# Minibinder design against a bacterial flavodoxin-like fold protein

The target is a flavodoxin-like fold domain-containing protein from bacteria.

Target sequence: MRKLMVIDACMRDEASRTRRILAPLVAELEKRYEIETVRLDGEDYSSVGRRVLAERSGGYVPEETVALARRLAAADRIVIAAPFWDMSFPAILKVFIENMSLYNITFKDSGTHFEGLCRSEKVLYITTRGMDVHTGDPLEAATPYLKALSALWGWGEVITVAAENLDYSTPEEIDAKIAAAVREGLGICQDF

Starting binder sequence: MDELREILLDEDMSPQERMQEAFRYLHENGLKEEYEEEYDMLIEAVLNGEDLEEALERIAEAMQ

A model of the two together, with the target as the first chain:
Amino acid sequence: MRKLMVIDACMRDEASRTRRILAPLVAELEKRYEIETVRLDGEDYSSVGRRVLAERSGGYVPEETVALARRLAAADRIVIAAPFWDMSFPAILKVFIENMSLYNITFKDSGTHFEGLCRSEKVLYITTRGMDVHTGDPLEAATPYLKALSALWGWGEVITVAAENLDYSTPEEIDAKIAAAVREGLGICQDF
Amino acid sequence: MDELREILLDEDMSPQERMQEAFRYLHENGLKEEYEEEYDMLIEAVLNGEDLEEALERIAEAMQ
Repeated sequence: MRKLMVIDACMRDEASRTRRILAPLVAELEKRYEIETVRLDGEDYSSVGRRVLAERSGGYVPEETVALARRLAAADRIVIAAPFWDMSFPAILKVFIENMSLYNITFKDSGTHFEGLCRSEKVLYITTRGMDVHTGDPLEAATPYLKALSALWGWGEVITVAAENLDYSTPEEIDAKIAAAVREGLGICQDF
Repeated sequence: MDELREILLDEDMSPQERMQEAFRYLHENGLKEEYEEEYDMLIEAVLNGEDLEEALERIAEAMQ
């Protein structure tokens, strides 16, 4: 029925703290959404470098890339799971975004500005931060980037769920912080 | 006959369509290494903003 795309930029399987938050939320959302998960840990995406840029300018984008971008643009909701790396997120997420940023699929030129073509009205950004950096802090650069991207693509409201200071927490504190993030995320899922 | 060269010179397609089809042919058939020189010439023609018809003809001539 309604479609949700999960963009999973987590690079570890069982060790991923971000996936520990993601999994219960996906289980809840599966009750109301048809979910497609795009995992970025397979390294199936190439940077948009000189050659790819020329191909695009020459009118060619691989059919599977176009098809994925169309599904991304048509999704009714977006969930992004990415650990907090280098004050932002892993580079592969940016590579994926550049692959999906296609004229007349995710955005268009209206003649005076770019307009988003994505259907989603909400993006849930799930992260874990080793450092004591909170959402909205000057050093937290991922949420502002995703809000800017949402403005370009028309993805709607960006909602961040995070667990912080994990590198300076005991195992018991980590478990408690993850559980609290899951409770917050489940609350968001009620009307997502 | 060389299929890439036929694409570059196909009068039933516009120069833009020929460029697109050339990139598609090379990518979908895994031929970028085999046609590395031609592929690089196509790349440079696009990035330099060359007239596409002139570039396609030049590249096709170089393939002989």

All structures and effects on binding described here come from computation, not experiment.

## Trial 1: H27K and I43F

Predicted annotation for H27K with I43F: strongly affinity-reducing. In the starting binder, H27 on helix 2 rests against target Y60 and P62, and I43 on helix 3 against target R51 and A54. The variant cannot be placed reliably on the target, so its contacts are unknown. A phenyl ring may be too bulky at position 43, but either mutation could be responsible. The starting design remains the current lead.

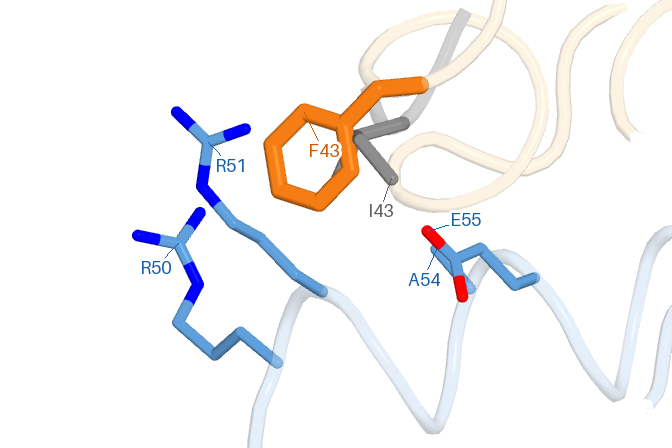
Binder mutation I43F, with the old side chain in gray, the new one in orange and target R50, R51, A54 and E55 in blue. In every panel, a dashed line is a polar contact in that particular model; the text goes by what most predictions agree on, which may be fewer bonds.

## Trial 2: I43L

With I43L, the binder is predicted to hold the target less firmly. Leucine still meets target R51 and A54, but binder F23 loses its contact with target A54, while binder V46 gains one with target G58. Since leucine and isoleucine are the same size, side-chain shape probably matters here. The mutation is dropped.

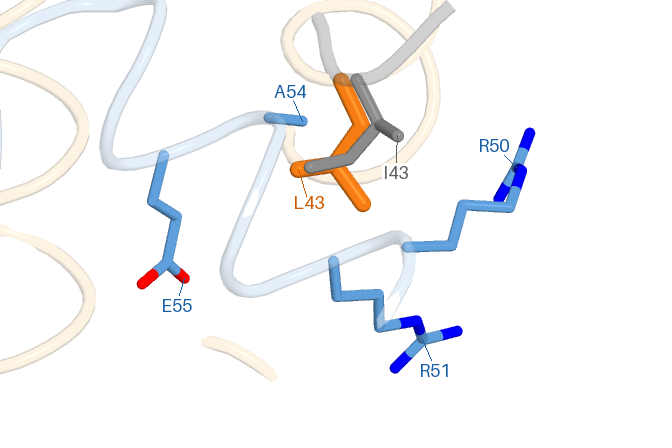
Binder mutation I43L beside target R50, R51, A54 and E55.

## Trial 3: L47G

For the L47G variant, the computed binding affinity declines. Binder L47 on helix 3 covers target R50, L53 and A54, whereas glycine makes no lasting contact. Binder F23 also loses target A54, and binder E44 loses its salt bridge to target R50. Glycine probably both uncovers a nonpolar patch and loosens the helix. The current lead keeps L47.

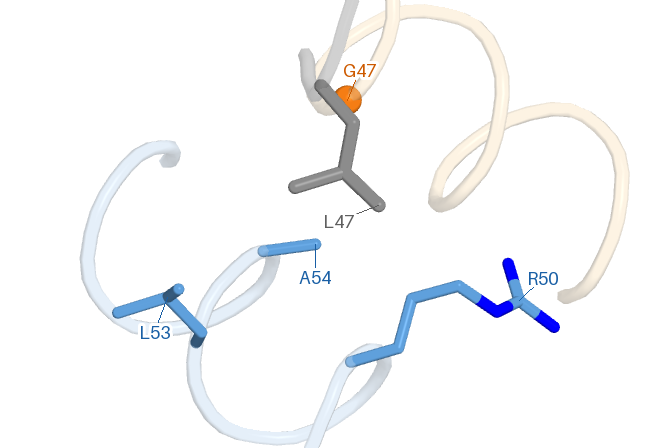
Binder mutation L47G with target R50, L53 and A54.

## Trial 4: I43V

I43V, within the binding region of the binder, is predicted to favor binding to the target. Valine retains the contacts with target R51 and A54, and binder E36 gains a salt bridge to target R51. Valine is β-branched like isoleucine but one carbon smaller, which may let helix 3 settle more comfortably against the target helix. This variant becomes the current lead.

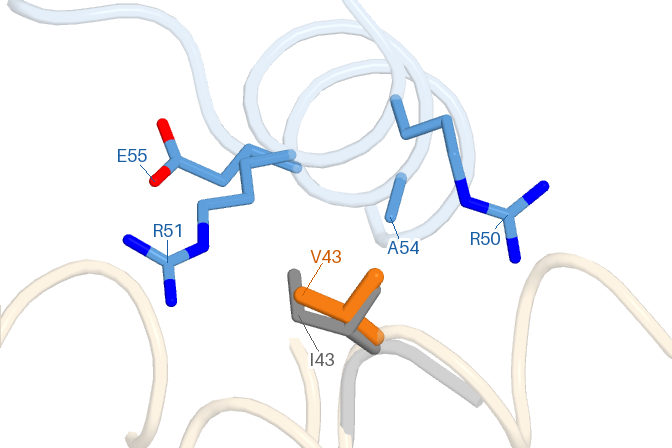
Binder mutation I43V near target R50, R51, A54 and E55.

## Trial 5: Q20T and V43I

The Q20T/V43I variant's modelled affinity for the target decreases. Binder Q20 on helix 2 touches target G59 and hydrogen-bonds to its backbone. Threonine bonds to the backbone of target G58 instead and lies against G59 and Y60. The restored binder I43 still meets target R51 and A54.

Elsewhere, binder F23 loses target A54 and binder E36 loses its bridge to target R51. Target E63 gains a salt bridge with binder R24 but also comes near the like-charged binder E28. Undoing I43V plausibly explains some of the decline, and the effect of Q20T alone is unknown. Neither mutation is kept.

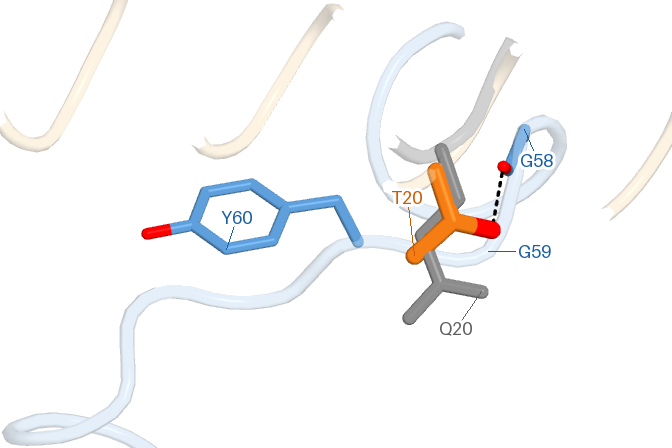
Binder mutation Q20T with target G58, G59 and Y60.

## Trial 6: F23N

Predicted annotation for F23N: strongly affinity-reducing. From helix 2, the ring of binder F23 spans target A54, E55, G58 and Y60, where the target helix runs into a loop. With asparagine, no trustworthy bound arrangement emerges. A small polar amide probably cannot replace this broad nonpolar surface, which suggests that F23 is an anchor. It stays in the current lead.

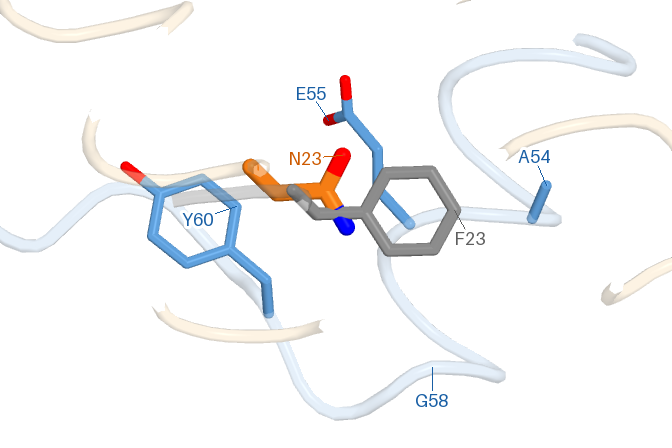
Binder mutation F23N among target A54, E55, G58 and Y60.

## Trial 7: H27D and L47M

With H27D and L47M, the binder is expected to hold the target more firmly. Binder D27 gives up the histidine's contact with target P62 but stays against target Y60 and hydrogen-bonds to it. Binder E28 loses its own hydrogen bond to that tyrosine and now sits near target E63. Binder M47 covers target R50, L53 and A54, as leucine does.

Aspartate may be a better-placed partner for the tyrosine, or flexible methionine may fit its patch more closely, but the trial cannot separate the two. Both join I43V in the current lead.

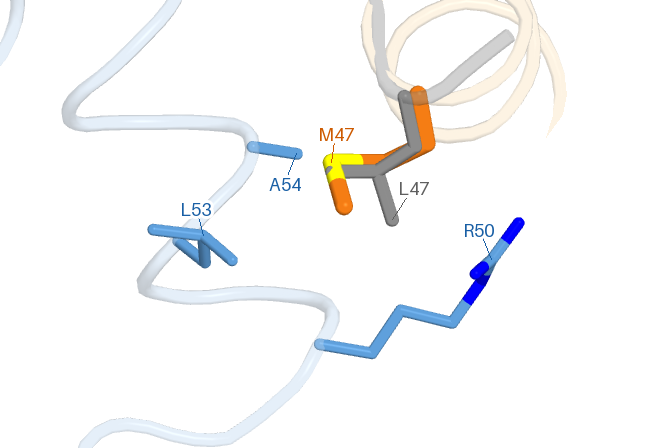
Binder mutation L47M beside target R50, L53 and A54.

## Trial 8: E44V

For the E44V variant, the predicted binding affinity declines sharply. Binder E44 on helix 3 forms a salt bridge with target R50, while the short, uncharged valine only grazes that arginine. Loss of the charge pair is the likely cause, and E44 is retained.

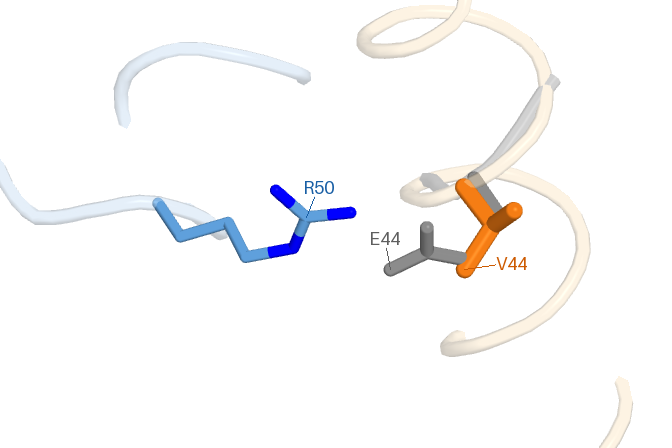
Binder mutation E44V with target R50.

## Trial 9: V46A

V46A, on helix 3 of the binder, has a neutral influence on computed binding. Valine contacts target A54 and S57, and alanine reaches only A54. Binder M19 picks up a contact with target G58, which may offset the loss. The current lead is unchanged.

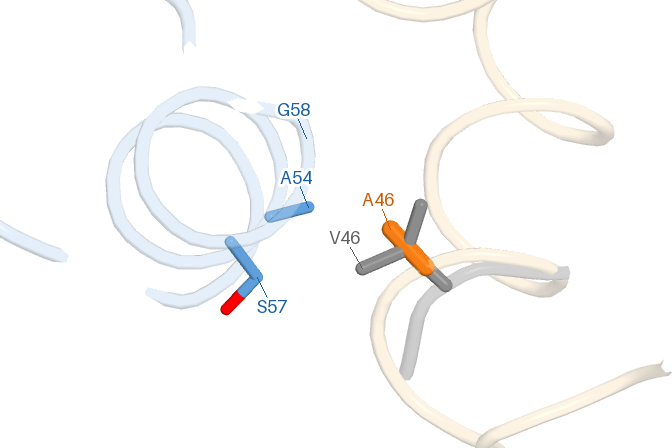
Binder mutation V46A near target A54, S57 and G58.

## Trial 10: Q20V and V46I

The Q20V/V46I variant's predicted affinity for the target is essentially maintained. Binder V20 still touches target G59 but lacks the hydrogen bonds that Q20 makes to the backbone of target G58 and G59. Binder I46 reaches target G58 as well as A54 and S57, while binder F23 loses target A54. These changes may cancel, or each may matter little. Neither mutation is carried forward.

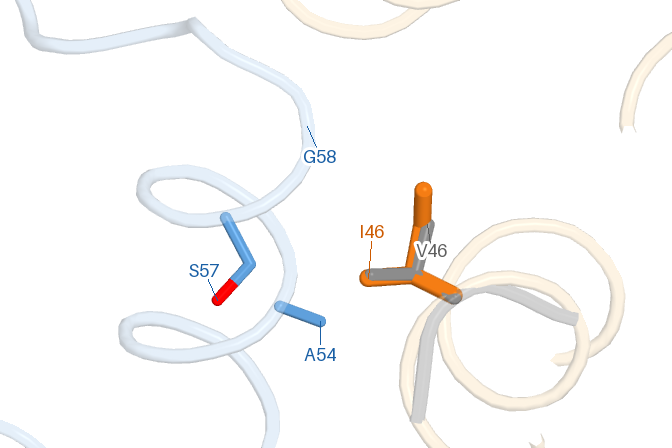
Binder mutation V46I with target A54, S57 and G58.

## Trial 11: R24T

Computed annotation for R24T: affinity-reducing. Both side chains lie against target Y60 from binder helix 2, so the contacts do not explain the decline. The long arginine may cover the ring better, and threonine is generally less suited to a helix. The current lead keeps R24.

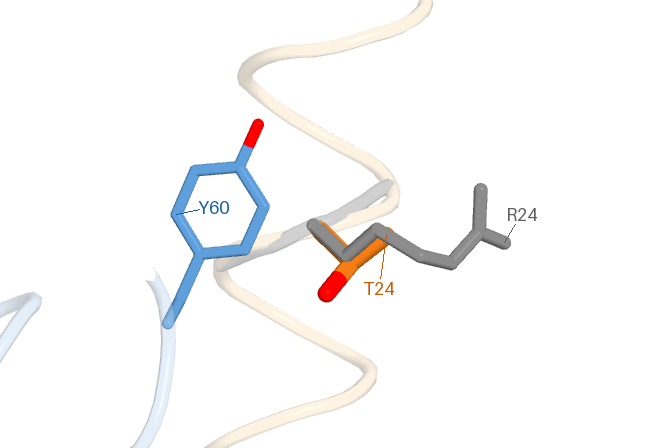
Binder mutation R24T beside target Y60.

## Trial 12: E36F

With E36F, the binder is predicted to hold the target about as firmly. In the current lead, E36 on helix 3 only brushes target R51, and phenylalanine finds no stable partner. The salt bridge seen in trial 4 thus appears dispensable in this design. The mutation is not adopted.

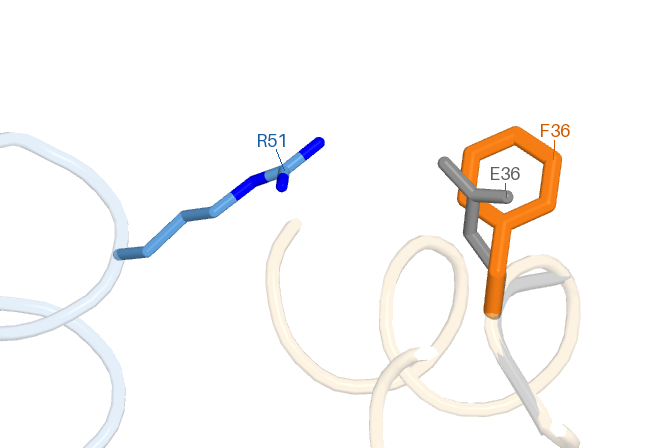
Binder mutation E36F with target R51.

## Trial 13: D40E

For the D40E variant, the modelled binding affinity holds steady. Either acid forms a salt bridge from binder helix 3 to target R51, whose flexible side chain presumably accommodates the extra methylene. D40 stays in the current lead.

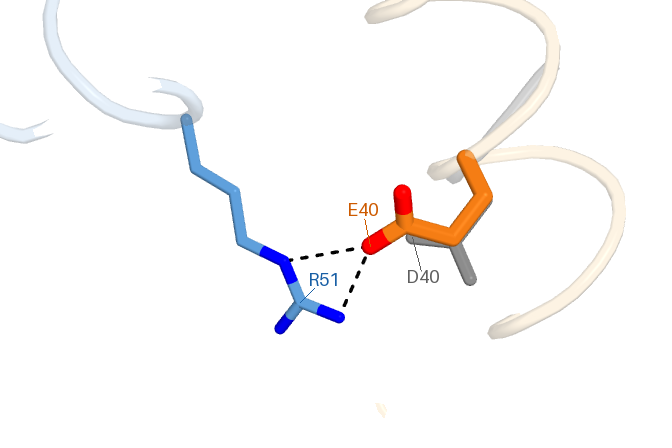
Binder mutation D40E near target R51.

## Trial 14: K32A

K32A, in a loop of the binder, is predicted to disfavor binding to the target. Lysine forms a salt bridge with target E55, whereas alanine has no persistent contact. This suggests that the charge pair contributes even from outside the binder's helices. K32 is retained.

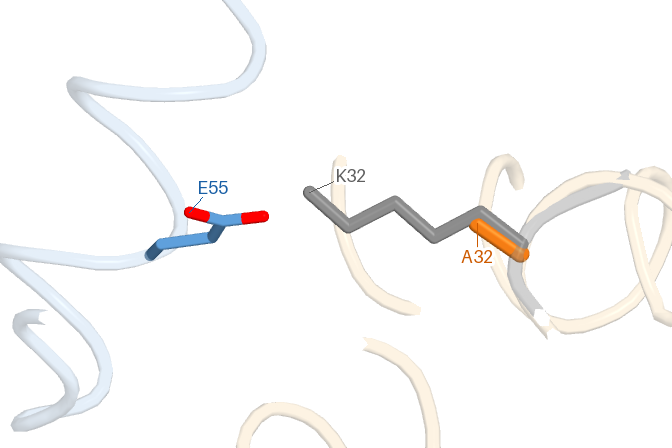
Binder mutation K32A with target E55.

## Trial 15: E28G and E44D

The E28G/E44D variant's computed affinity for the target is about the same as the current lead's. Binder G28 removes a negative charge near target E63 and only skims target Y60. Binder D44 preserves the salt bridge to target R50, consistent with charge mattering more than length there. Any relief from repulsion might be offset by glycine's cost in a helix or by the shorter acid. Neither mutation is kept.

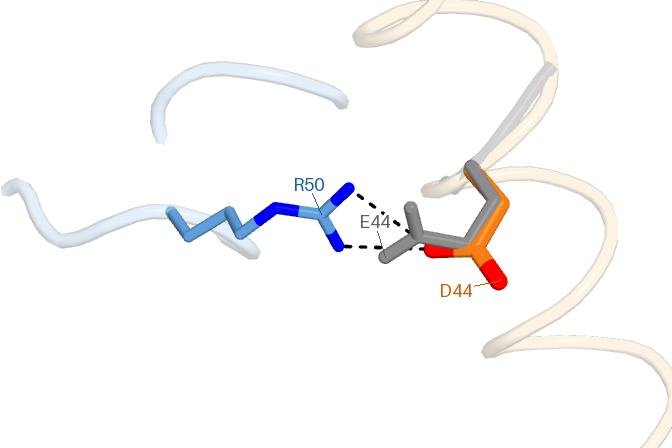
Binder mutation E44D beside target R50.

## Trial 16: R24H and E44K

Predicted annotation for R24H with E44K: strongly affinity-reducing. Binder H24 remains against target Y60, but K44 replaces the salt bridge to target R50 with a glancing contact between like charges. Trial 8 makes the lost acid a likely contributor, although trial 11 shows that replacing R24 can also be costly. Both mutations are dropped.

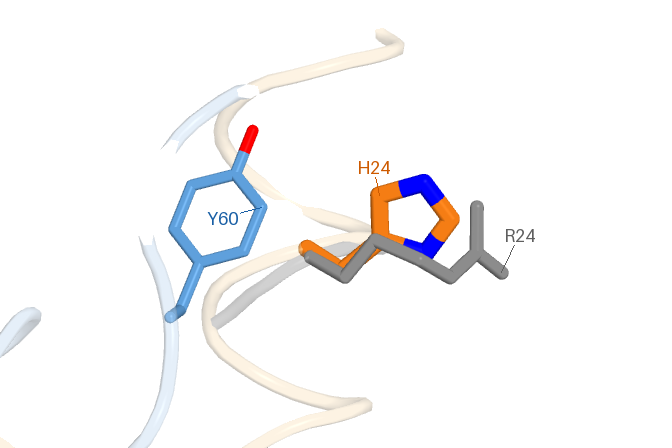
Binder mutation R24H with target Y60.

## Final design

The best design is the lead from trial 7, carrying H27D, I43V and L47M. It is predicted to bind far better than the starting design, and its interface is modelled with confidence.

Final binder sequence: MDELREILLDEDMSPQERMQEAFRYLDENGLKEEYEEEYDMLVEAVMNGEDLEEALERIAEAMQ

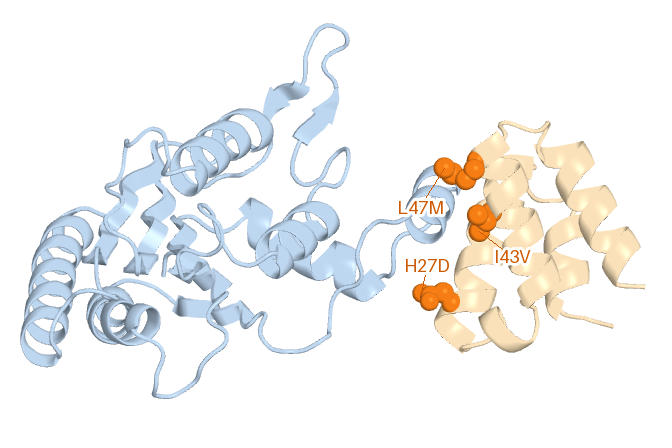
The whole final complex, with the target in pale blue, the binder in pale orange and the side chains that differ from the start as orange spheres.

## What this target wants from a binder

The predictions favor a nonpolar core around target A54. It consists of an aromatic ring at binder position 23, a compact valine at 43 and a long hydrophobic side chain, such as methionine, at 47. Complementary charges surround it, with binder acids at 44 and 40 facing target R50 and R51, and binder K32 facing target E55. Binder Y39 contacts target R51 and hydrogen-bonds to target E55, though its importance is untested.

At the target loop, the favored design sets binder R24 and D27 against target Y60, and binder Q20 along the backbone of target G58 and G59. The benefit of binder D27 and M47 is seen only as a pair. Binder positions 36 and 46 appear tolerant, as does the length of the acid at 40.

The predictions argue against a small polar residue at binder position 23, anything larger than valine at 43, glycine at 47, threonine at 24, loss of the lysine at 32 and, especially, loss of the negative charge at 44.